Substitutions in a helical minibinder against a TonB family domain

The binder covered a surface formed by several strands and an adjacent loop of the TonB family C-terminal domain-containing protein from Opitutus sp. GAS368. The strands presented valines alongside polar and acidic side chains, while the loop displayed two leucines and a tyrosine.

Target sequence: MPRNPSPGVGLTVVLLSAAGCRHVPPPDTGASSFVVVEAQRVASDKVIVGDVGEPSAAKYSEDFRQAVPLKATVVLPVYPAKALKAKAGRATVGVQVTVDTAGRVTDIGPSLLTYNTPGPYAEDFHEAVRVAVRQWRFAPAEILQMETARSGDFTYQRIARSTKTETKLDLAFTFTASGGVETWK

Starting binder, 70 residues: WREALREIRELIKEFLKNATPEEKKELNEVRKELLEVIKEANKGKTEETLGELEEVRDKIKEMVEKQRRQ

Backbone model:
């Protein structure tokens, strides 16, 4: 009767986690949430020059649509076990994420704009964020080339072309040791 | 808003070039203020929070100038 080589099969576990559909939450393991710190936007008010009543005068106008996380892929960071046992409490971590034209995360670095809780577990919190965020997928950012169009006597803007582009965005994550954390909507 | 935030990013970048550990700690406290302003803005109070954002910018600007006087 083999004892443990078969426990790998104990991924039978997996089936039970499917029972997670029951929403049997684990004991307090901490929670996390995030907010998008305003990423760079490109809005061309030079477009306005082309709108001065001469649609044909506008050679280009551009708008920017920032990358958006695909909801189904947004895995939240897990409170690090070492920090939880040490009662490190609330922690905030900021990262700057680079998203390519396919919507994949290609870099996760420090954010200049975001508070980072100092302490002996700071790297553990950062690693938790990196582990989670690298699993995310995004709708990629787009540069929208706008053109002025006419309908009767008025003009309006419409998208002539969109091009996917690499982008960076800053995220701030907040960890708490208890279920008292709420996202700051 | 965007312009003020861009200014803040550039000021922080400059401040960090020669920041001491104590200065980094001071900046981190200011970042805490910034995060609170961002949370307020996300509640739909963007116009009410612009002044607070600019106060954060001005505080960081003062920190940079103090650093340069040394």
């Amino acid at each position: 009767m083999p004892r443990n080589p078969s426990p790998g099969v104990g991924l039978t576990v997996v089936l039970l986690s499917a029972a997670g559909c029951r929403h049997v939450p684990p004991p307090d393991t901490g929670a996390s949430s995030f907010v998008v710190v305003e990423a760079q936007r490109v809005a061309s008010d030079k477009v306005i020059v082309g709108d001065v009543g001469e649609p044909s005068a506008a050679k280009y106008s551009e708008d920017f649509r920032q990358a958006v996380p695909l909801k189904a892929t947004v895995v939240l960071p897990v409170y690090p076990a070492k920090a939880l046992k040490a009662k490190a409490g609330r922690a905030t971590v900021g990262v700057q994420v680079t998203v390519d034209t396919a919507g994949r995360v290609t870099d996760i670095g420090p954010s200049l704009l975001t508070y980072n809780t100092p302490g002996p577990y700071a790297e553990d919190f950062h690693e938790a964020v990196r582990v989670a965020v690298r699993q995310w997928r995004f709708a990629p950012a787009e540069i929208l080339q706008m053109e002025t169009a006419r309908s009767g006597d008025f003009t309006y803007q419409r998208i002539a072309r969109s091009t996917k582009t690499e982008t960076k965005l800053d995220l701030a994550f907040t960890f708490t040791a208890s279920g008292g954390v709420e996202t700051w909507k | 808003w965007r312009e003020a935030l861009r200014e803040i990013r550039e000021l922080i970048k400059e401040f960090l070039k020669n920041a001491t550990p104590e200065e980094k700690k001071e900046l981190n406290e200011v970042r805490k203020e910034l995060l609170e302003v961002i949370k307020e803005a996300n509640k739909g109070k963007t116009e009410e929070t612009l002044g607070e954002l600019e106060e954060v910018r001005d505080k960081i600007k003062e920190m940079v100038e103090k650093q340069r006087r040394q």

Structures and outcomes alike were computed, with nothing measured in the laboratory. Each variant was made from the working design, the best so far, and compared with it. Substitutions always refer to the binder, and the residues they contact belong to the target.

1. L5M and L34K altered two binder leucines, one in each of the first two helices. Both lay against target Leu113, and Leu5 also met Glu38. The variant was predicted to bind worse and was dropped. No reliable binding mode emerged. A charged lysine beside Leu113 may have been costly, although the methionine could also have contributed.

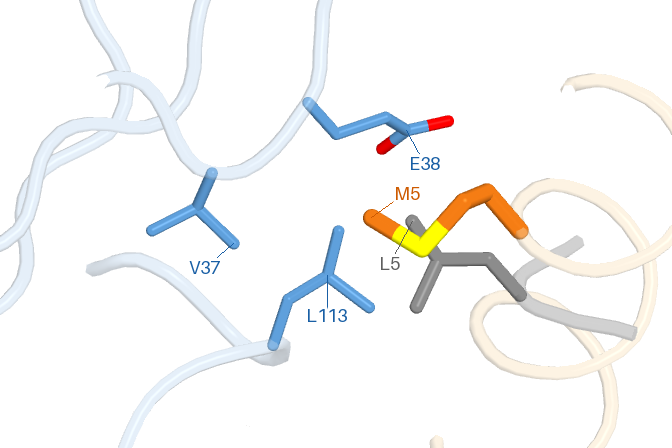
L5M near target Val37, Glu38 and Leu113, with the old side chain in gray, the new one in orange and target residues in blue. In every panel, a dashed line is a polar contact in that particular model; the text follows the consensus of the predictions, so the two can differ.

2. R2N and R9S replaced two arginines in helix 1. Arg2 sat against the like-charged target Arg41, while Arg9 touched Leu113 and formed a salt bridge with Asp170. The pair was predicted to be deleterious and was not kept. The binder shifted, Asn2 found no lasting partner, and Ser9 only grazed Leu112 and Leu113. Losing the salt bridge probably outweighed any relief of repulsion.

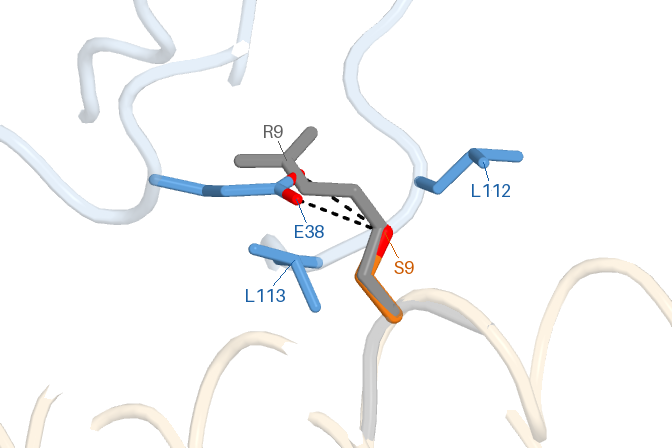
R9S beside target Glu38, Leu112 and Leu113.

3. L5R, R31S and K39E came next. Leu5 contacted target Glu38 and Leu113, and Lys39 had no regular partner. Arg31, in helix 2, hydrogen-bonded to the Leu112 backbone and lay along Leu113, Thr114 and Tyr115. Expected to be a far weaker binder, the variant was discarded. It could not be placed reliably on the target, perhaps because serine was too short to reach the loop or because position 5 tolerated charge poorly.

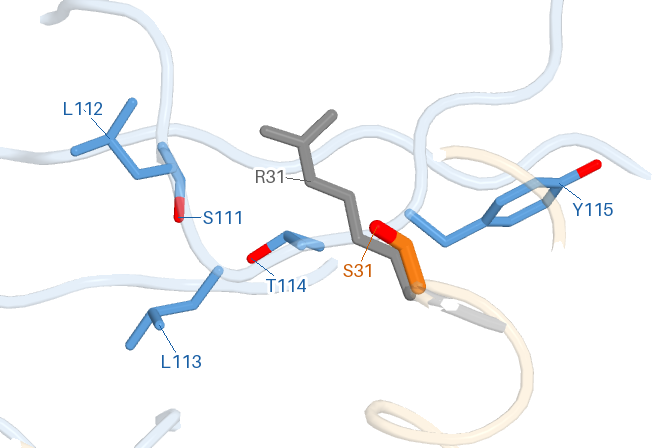
R31S beside the target loop from Ser111 to Tyr115.

4. R9K and K13S changed the arginine paired with target Asp170 and a lysine resting on Leu112. The variant was predicted to bind worse and was set aside. Lys9 still touched Leu113 but paired with Glu38 instead, and Ser13 scarcely reached Leu112. Positive charge alone may not have replaced arginine's reach, though reduced cover of Leu112 was an equally plausible cause.

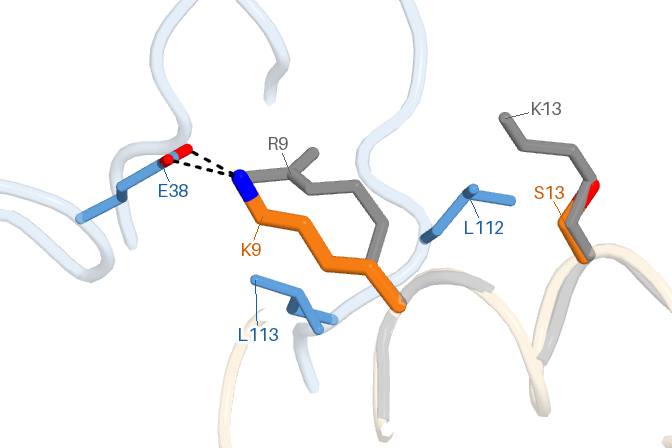
R9K and K13S with target Glu38, Leu112 and Leu113.

5. I38V and N42Q lay in helix 2, where Ile38 met target Val37 and Asn42 just brushed Val35. Together they were predicted to be beneficial, and the variant became the working design. Val38 preserved the contact with Val37, while Gln42 gained a hydrogen bond to the Val36 backbone. Glutamine's extra methylene probably brought its amide within reach of the strand.

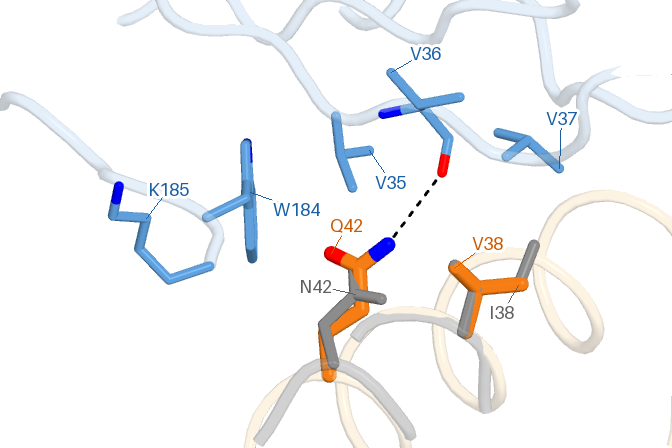
I38V and N42Q with target Val35, Val36 and Val37.

6. I12R and K43E replaced an isoleucine lying on target Leu112 and a lysine with no consistent contact. Binding was predicted to be much worse, so neither was retained. No dependable complex was obtained. The likelier cause was Arg12, which put a long, charged group where two nonpolar side chains had met.

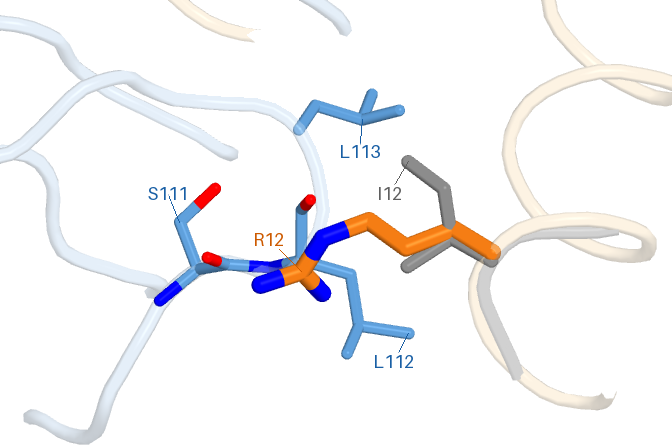
I12R near target Ser111, Leu112 and Leu113.

7. L5M was tried again, now with L34Y. In the working design, Leu5 touched target Glu38 and Leu34 touched Leu113. The combination was predicted to be strongly deleterious and was dropped. Its placement was uncertain. Tyrosine may have crowded Leu113, but both variants at position 34 also carried Met5, so the effects could not be separated.

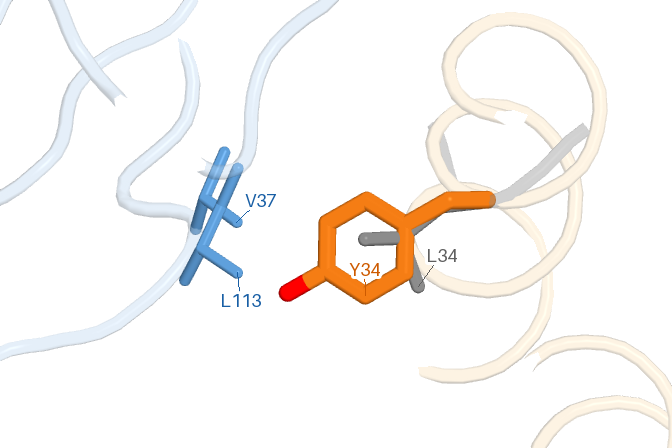
L34Y near target Val37 and Leu113.

8. K13F, L16E and L35I were combined. Lys13 rested on target Leu112, which Leu16 only skimmed, and Leu35 lightly touched Val35, Thr92 and Ala172. The variant was expected to be a weaker binder and was not adopted. Phe13 kept the Leu112 contact, Glu16 remained marginal, and Ile35 grazed several residues, now including Val37, Leu113 and Thr114. These contacts offered no clear explanation.

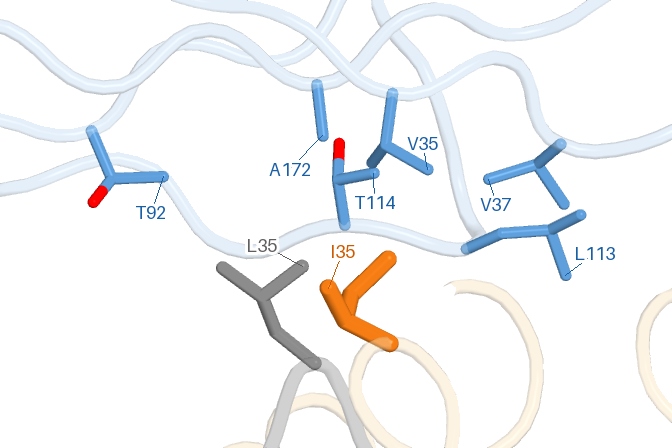
L35I among target Val35, Val37, Thr92, Leu113, Thr114 and Ala172.

9. L5H, I8V and Q42F involved both helices. Leu5 met target Glu38, Ile8 brushed Leu113, and Gln42 bonded to the Val36 backbone. The variant was predicted to bind far worse and was discarded. It had no well-defined position on the target. Phenylalanine's side chain could not supply the glutamine's hydrogen bond, and the other substitutions may have loosened the packing of helix 1.

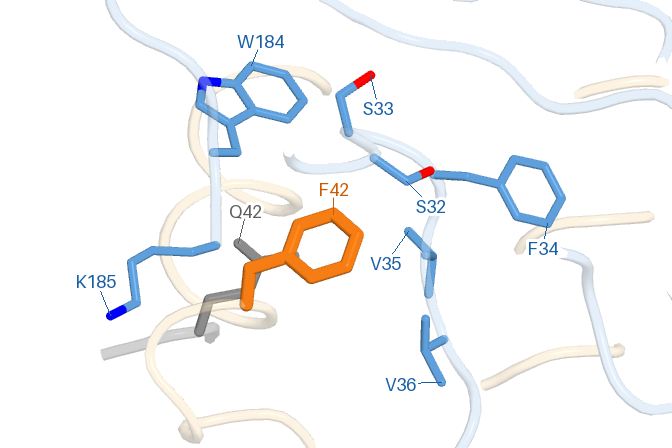
Q42F near target Phe34, Val35, Val36 and Trp184.

10. W1M, P21E and K39I followed. Trp1, at the amino terminus, and Pro21, in helix 2, had no persistent target contacts, whereas Lys39 now lay near the like-charged target Arg90. This set was predicted to be beneficial and became the working design. Met1 and Glu21 still lacked partners, and Ile39 lightly touched Val35. Removing the repulsion may have helped, although effects on the binder's own fold could not be excluded.

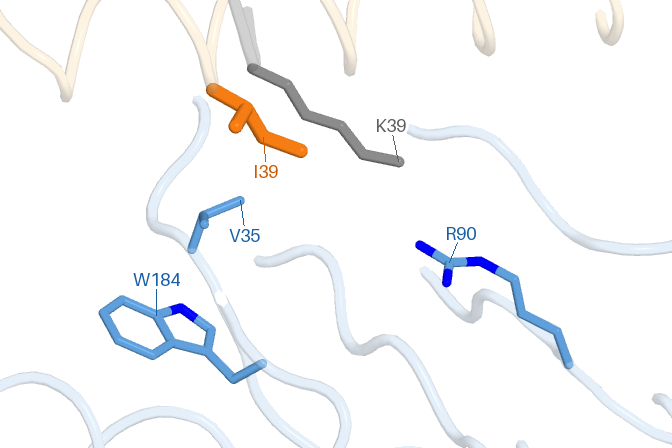
K39I with target Val35, Arg90 and Trp184.

11. R2S and N28L were paired. Arg2 by now only grazed target Phe64, while Asn28, in helix 2, lay on Tyr115 and hydrogen-bonded to the Asn116 backbone. The variant was predicted to bind better and took over as the working design. Ser2 brushed Glu38, and Leu28 nestled against both Tyr115 and Pro118. Elsewhere, binder Arg31 lost its Leu113 contact but gained a bond to the Thr114 backbone, Leu35 reached Tyr115, and Arg9 reached Leu112. Nonpolar contact with the two rings apparently more than repaid the lost hydrogen bond.

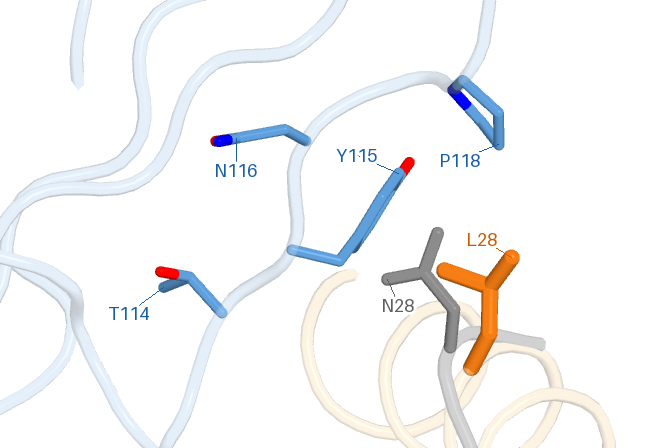
N28L with target Thr114, Tyr115, Asn116 and Pro118.

12. R31L and K32Q altered neighbors in helix 2. Arg31 bonded to the backbones of target Leu112 and Thr114, and both binder residues touched Tyr115. The substitutions were predicted to be highly deleterious and were not kept. No trustworthy complex resulted. Leucine's side chain cannot donate hydrogen bonds, so the loop probably lost an anchor.

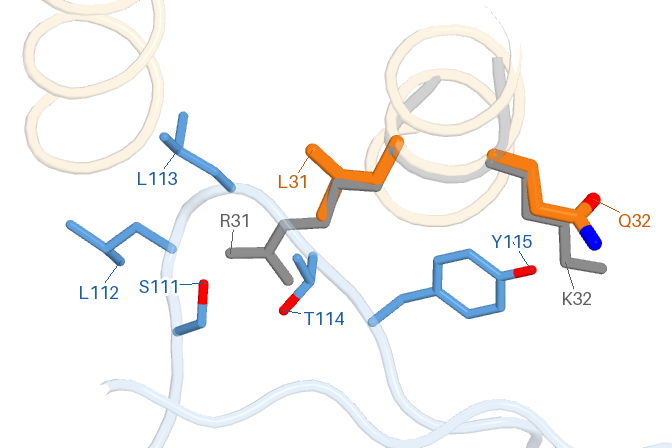
R31L and K32Q beside the target loop from Ser111 to Tyr115.

13. L28M and R31D replaced the leucine on target Tyr115 and Pro118 and the arginine bonded to the loop backbone. This variant was expected to be a much weaker binder and was dropped. Its binding mode was unresolved. Short, acidic aspartate would be a poor partner for backbone carbonyls. All three replacements of Arg31 thus suggested a need for its guanidinium group, though none was tested alone.

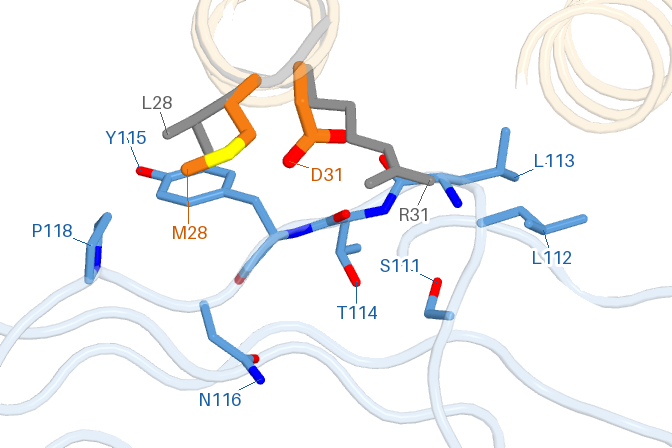
L28M and R31D near target Leu112, Thr114, Tyr115 and Pro118.

14. L5S and I8R changed the helix 1 residues lying against target Glu38 and Leu113, respectively. Much worse binding was predicted, and the working design stood. The variant could not be positioned with confidence. A small polar residue and a large charged one probably disrupted the nonpolar face of this helix.

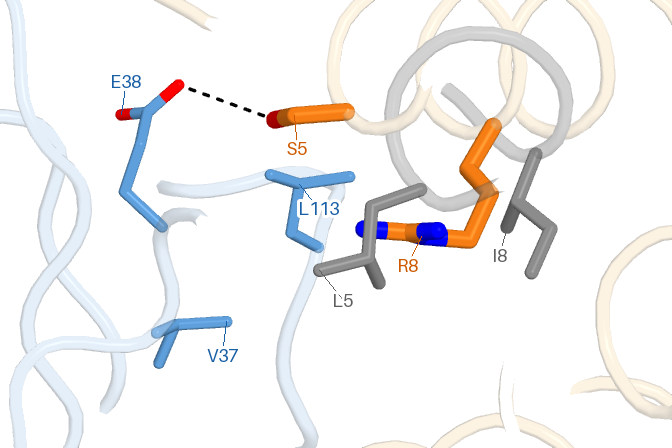
L5S and I8R near target Val37, Glu38 and Leu113.

15. I8V and R9P shortened the isoleucine on target Leu113 and replaced the adjacent arginine. Arg9 now formed salt bridges with Glu38 and Asp170, hydrogen-bonded to Gln40, and touched Leu112 and Leu113. The pair was predicted to be strongly deleterious and was discarded. No reliable arrangement was found. Proline could make none of those polar interactions and probably also distorted the helix.

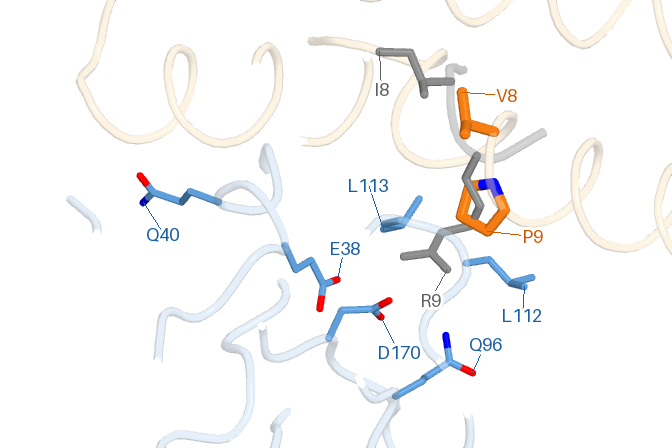
I8V and R9P near target Glu38, Gln40, Leu112, Leu113 and Asp170.

16. L28N, K32Y and E36D lay along helix 2. Leu28 contacted target Tyr115 and Pro118, Lys32 touched Tyr115, and Glu36 had no stable partner. The variant was predicted to bind worse and was not adopted. Asn28 regained its bond to the Asn116 backbone but lacked the Pro118 contact, Tyr32 lay on Tyr115, and Asp36 remained free. The binder shifted, costing Arg31 its Thr114 bond and Ile8 its Leu113 contact. This partial reversal of variant 11 supported a preference for leucine at position 28.

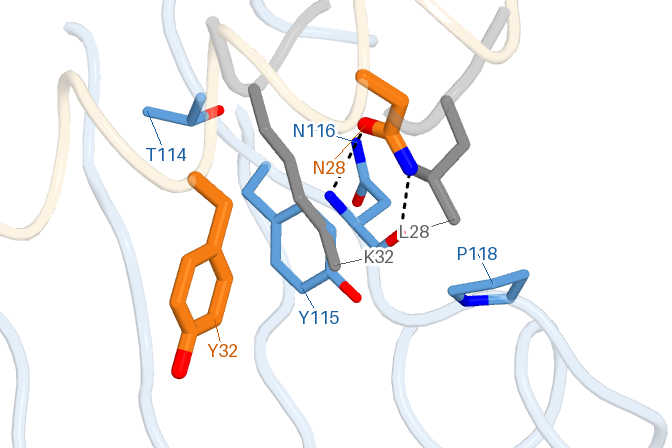
L28N and K32Y with target Thr114, Tyr115, Asn116 and Pro118.

17. K32E, L35Q and Q42A were made together. Lys32 and Leu35 touched target Tyr115, Leu35 also met Ala172, and Gln42 bonded to the Val36 backbone. The variant was expected to be a far weaker binder and was dropped. Glu32 hydrogen-bonded to Tyr115, and Gln35 bonded to its backbone and touched Thr92, but Ala42 merely grazed Val35. Binder Ile8 also lost contact with Leu113. The new polar bonds apparently failed to compensate for the lost strand bond and nonpolar packing.

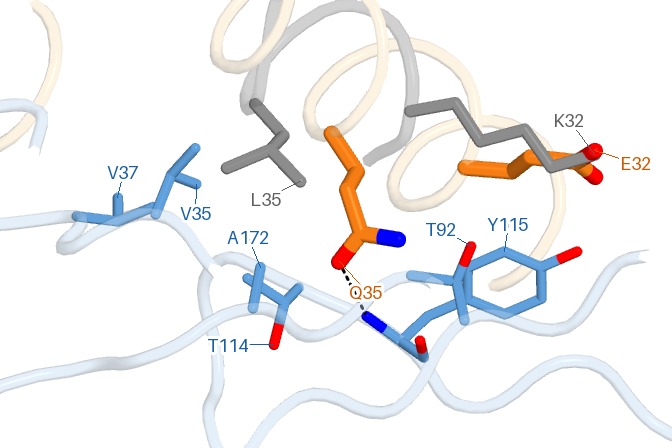
K32E and L35Q with target Val35, Thr92, Tyr115 and Ala172.

The best design was variant 11, which carried W1M, R2S, P21E, N28L, I38V, K39I and N42Q. It was predicted to bind far better than the starting design, with a confidently modelled interface.

Final sequence: MSEALREIRELIKEFLKNATEEEKKELLEVRKELLEVVIEAQKGKTEETLGELEEVRDKIKEMVEKQRRQ

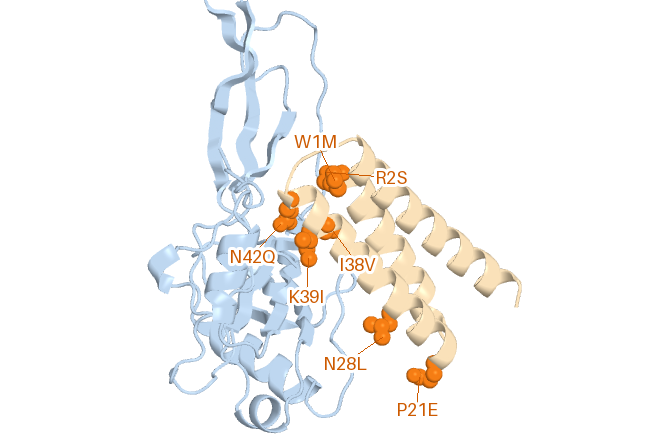
The final complex, with the target in pale blue, the binder in pale orange and side chains that differ from the start as orange spheres.

Because substitutions were always combined, preferences at single positions remained inferences. The predictions favored nonpolar binder residues around the target loop: Ile8 and Leu34 on Leu113, Ile12 on Leu112, and Leu28 and Leu35 on Tyr115. Lys13 and Lys32 added cover to the same loop, while Leu5 and Val38 met target Glu38 and Val37 on the strand. Three long polar side chains appeared to anchor the binder: Arg9 at target Glu38, Gln40 and Asp170, Arg31 at the Leu112 and Thr114 backbone, and Gln42 at the Val36 backbone. The predictions argued against replacing these anchors or Leu5, putting charge into the nonpolar contacts at positions 8, 12 and 34, introducing proline within helix 1, or, more tentatively, leaving a positive side chain near target Arg90.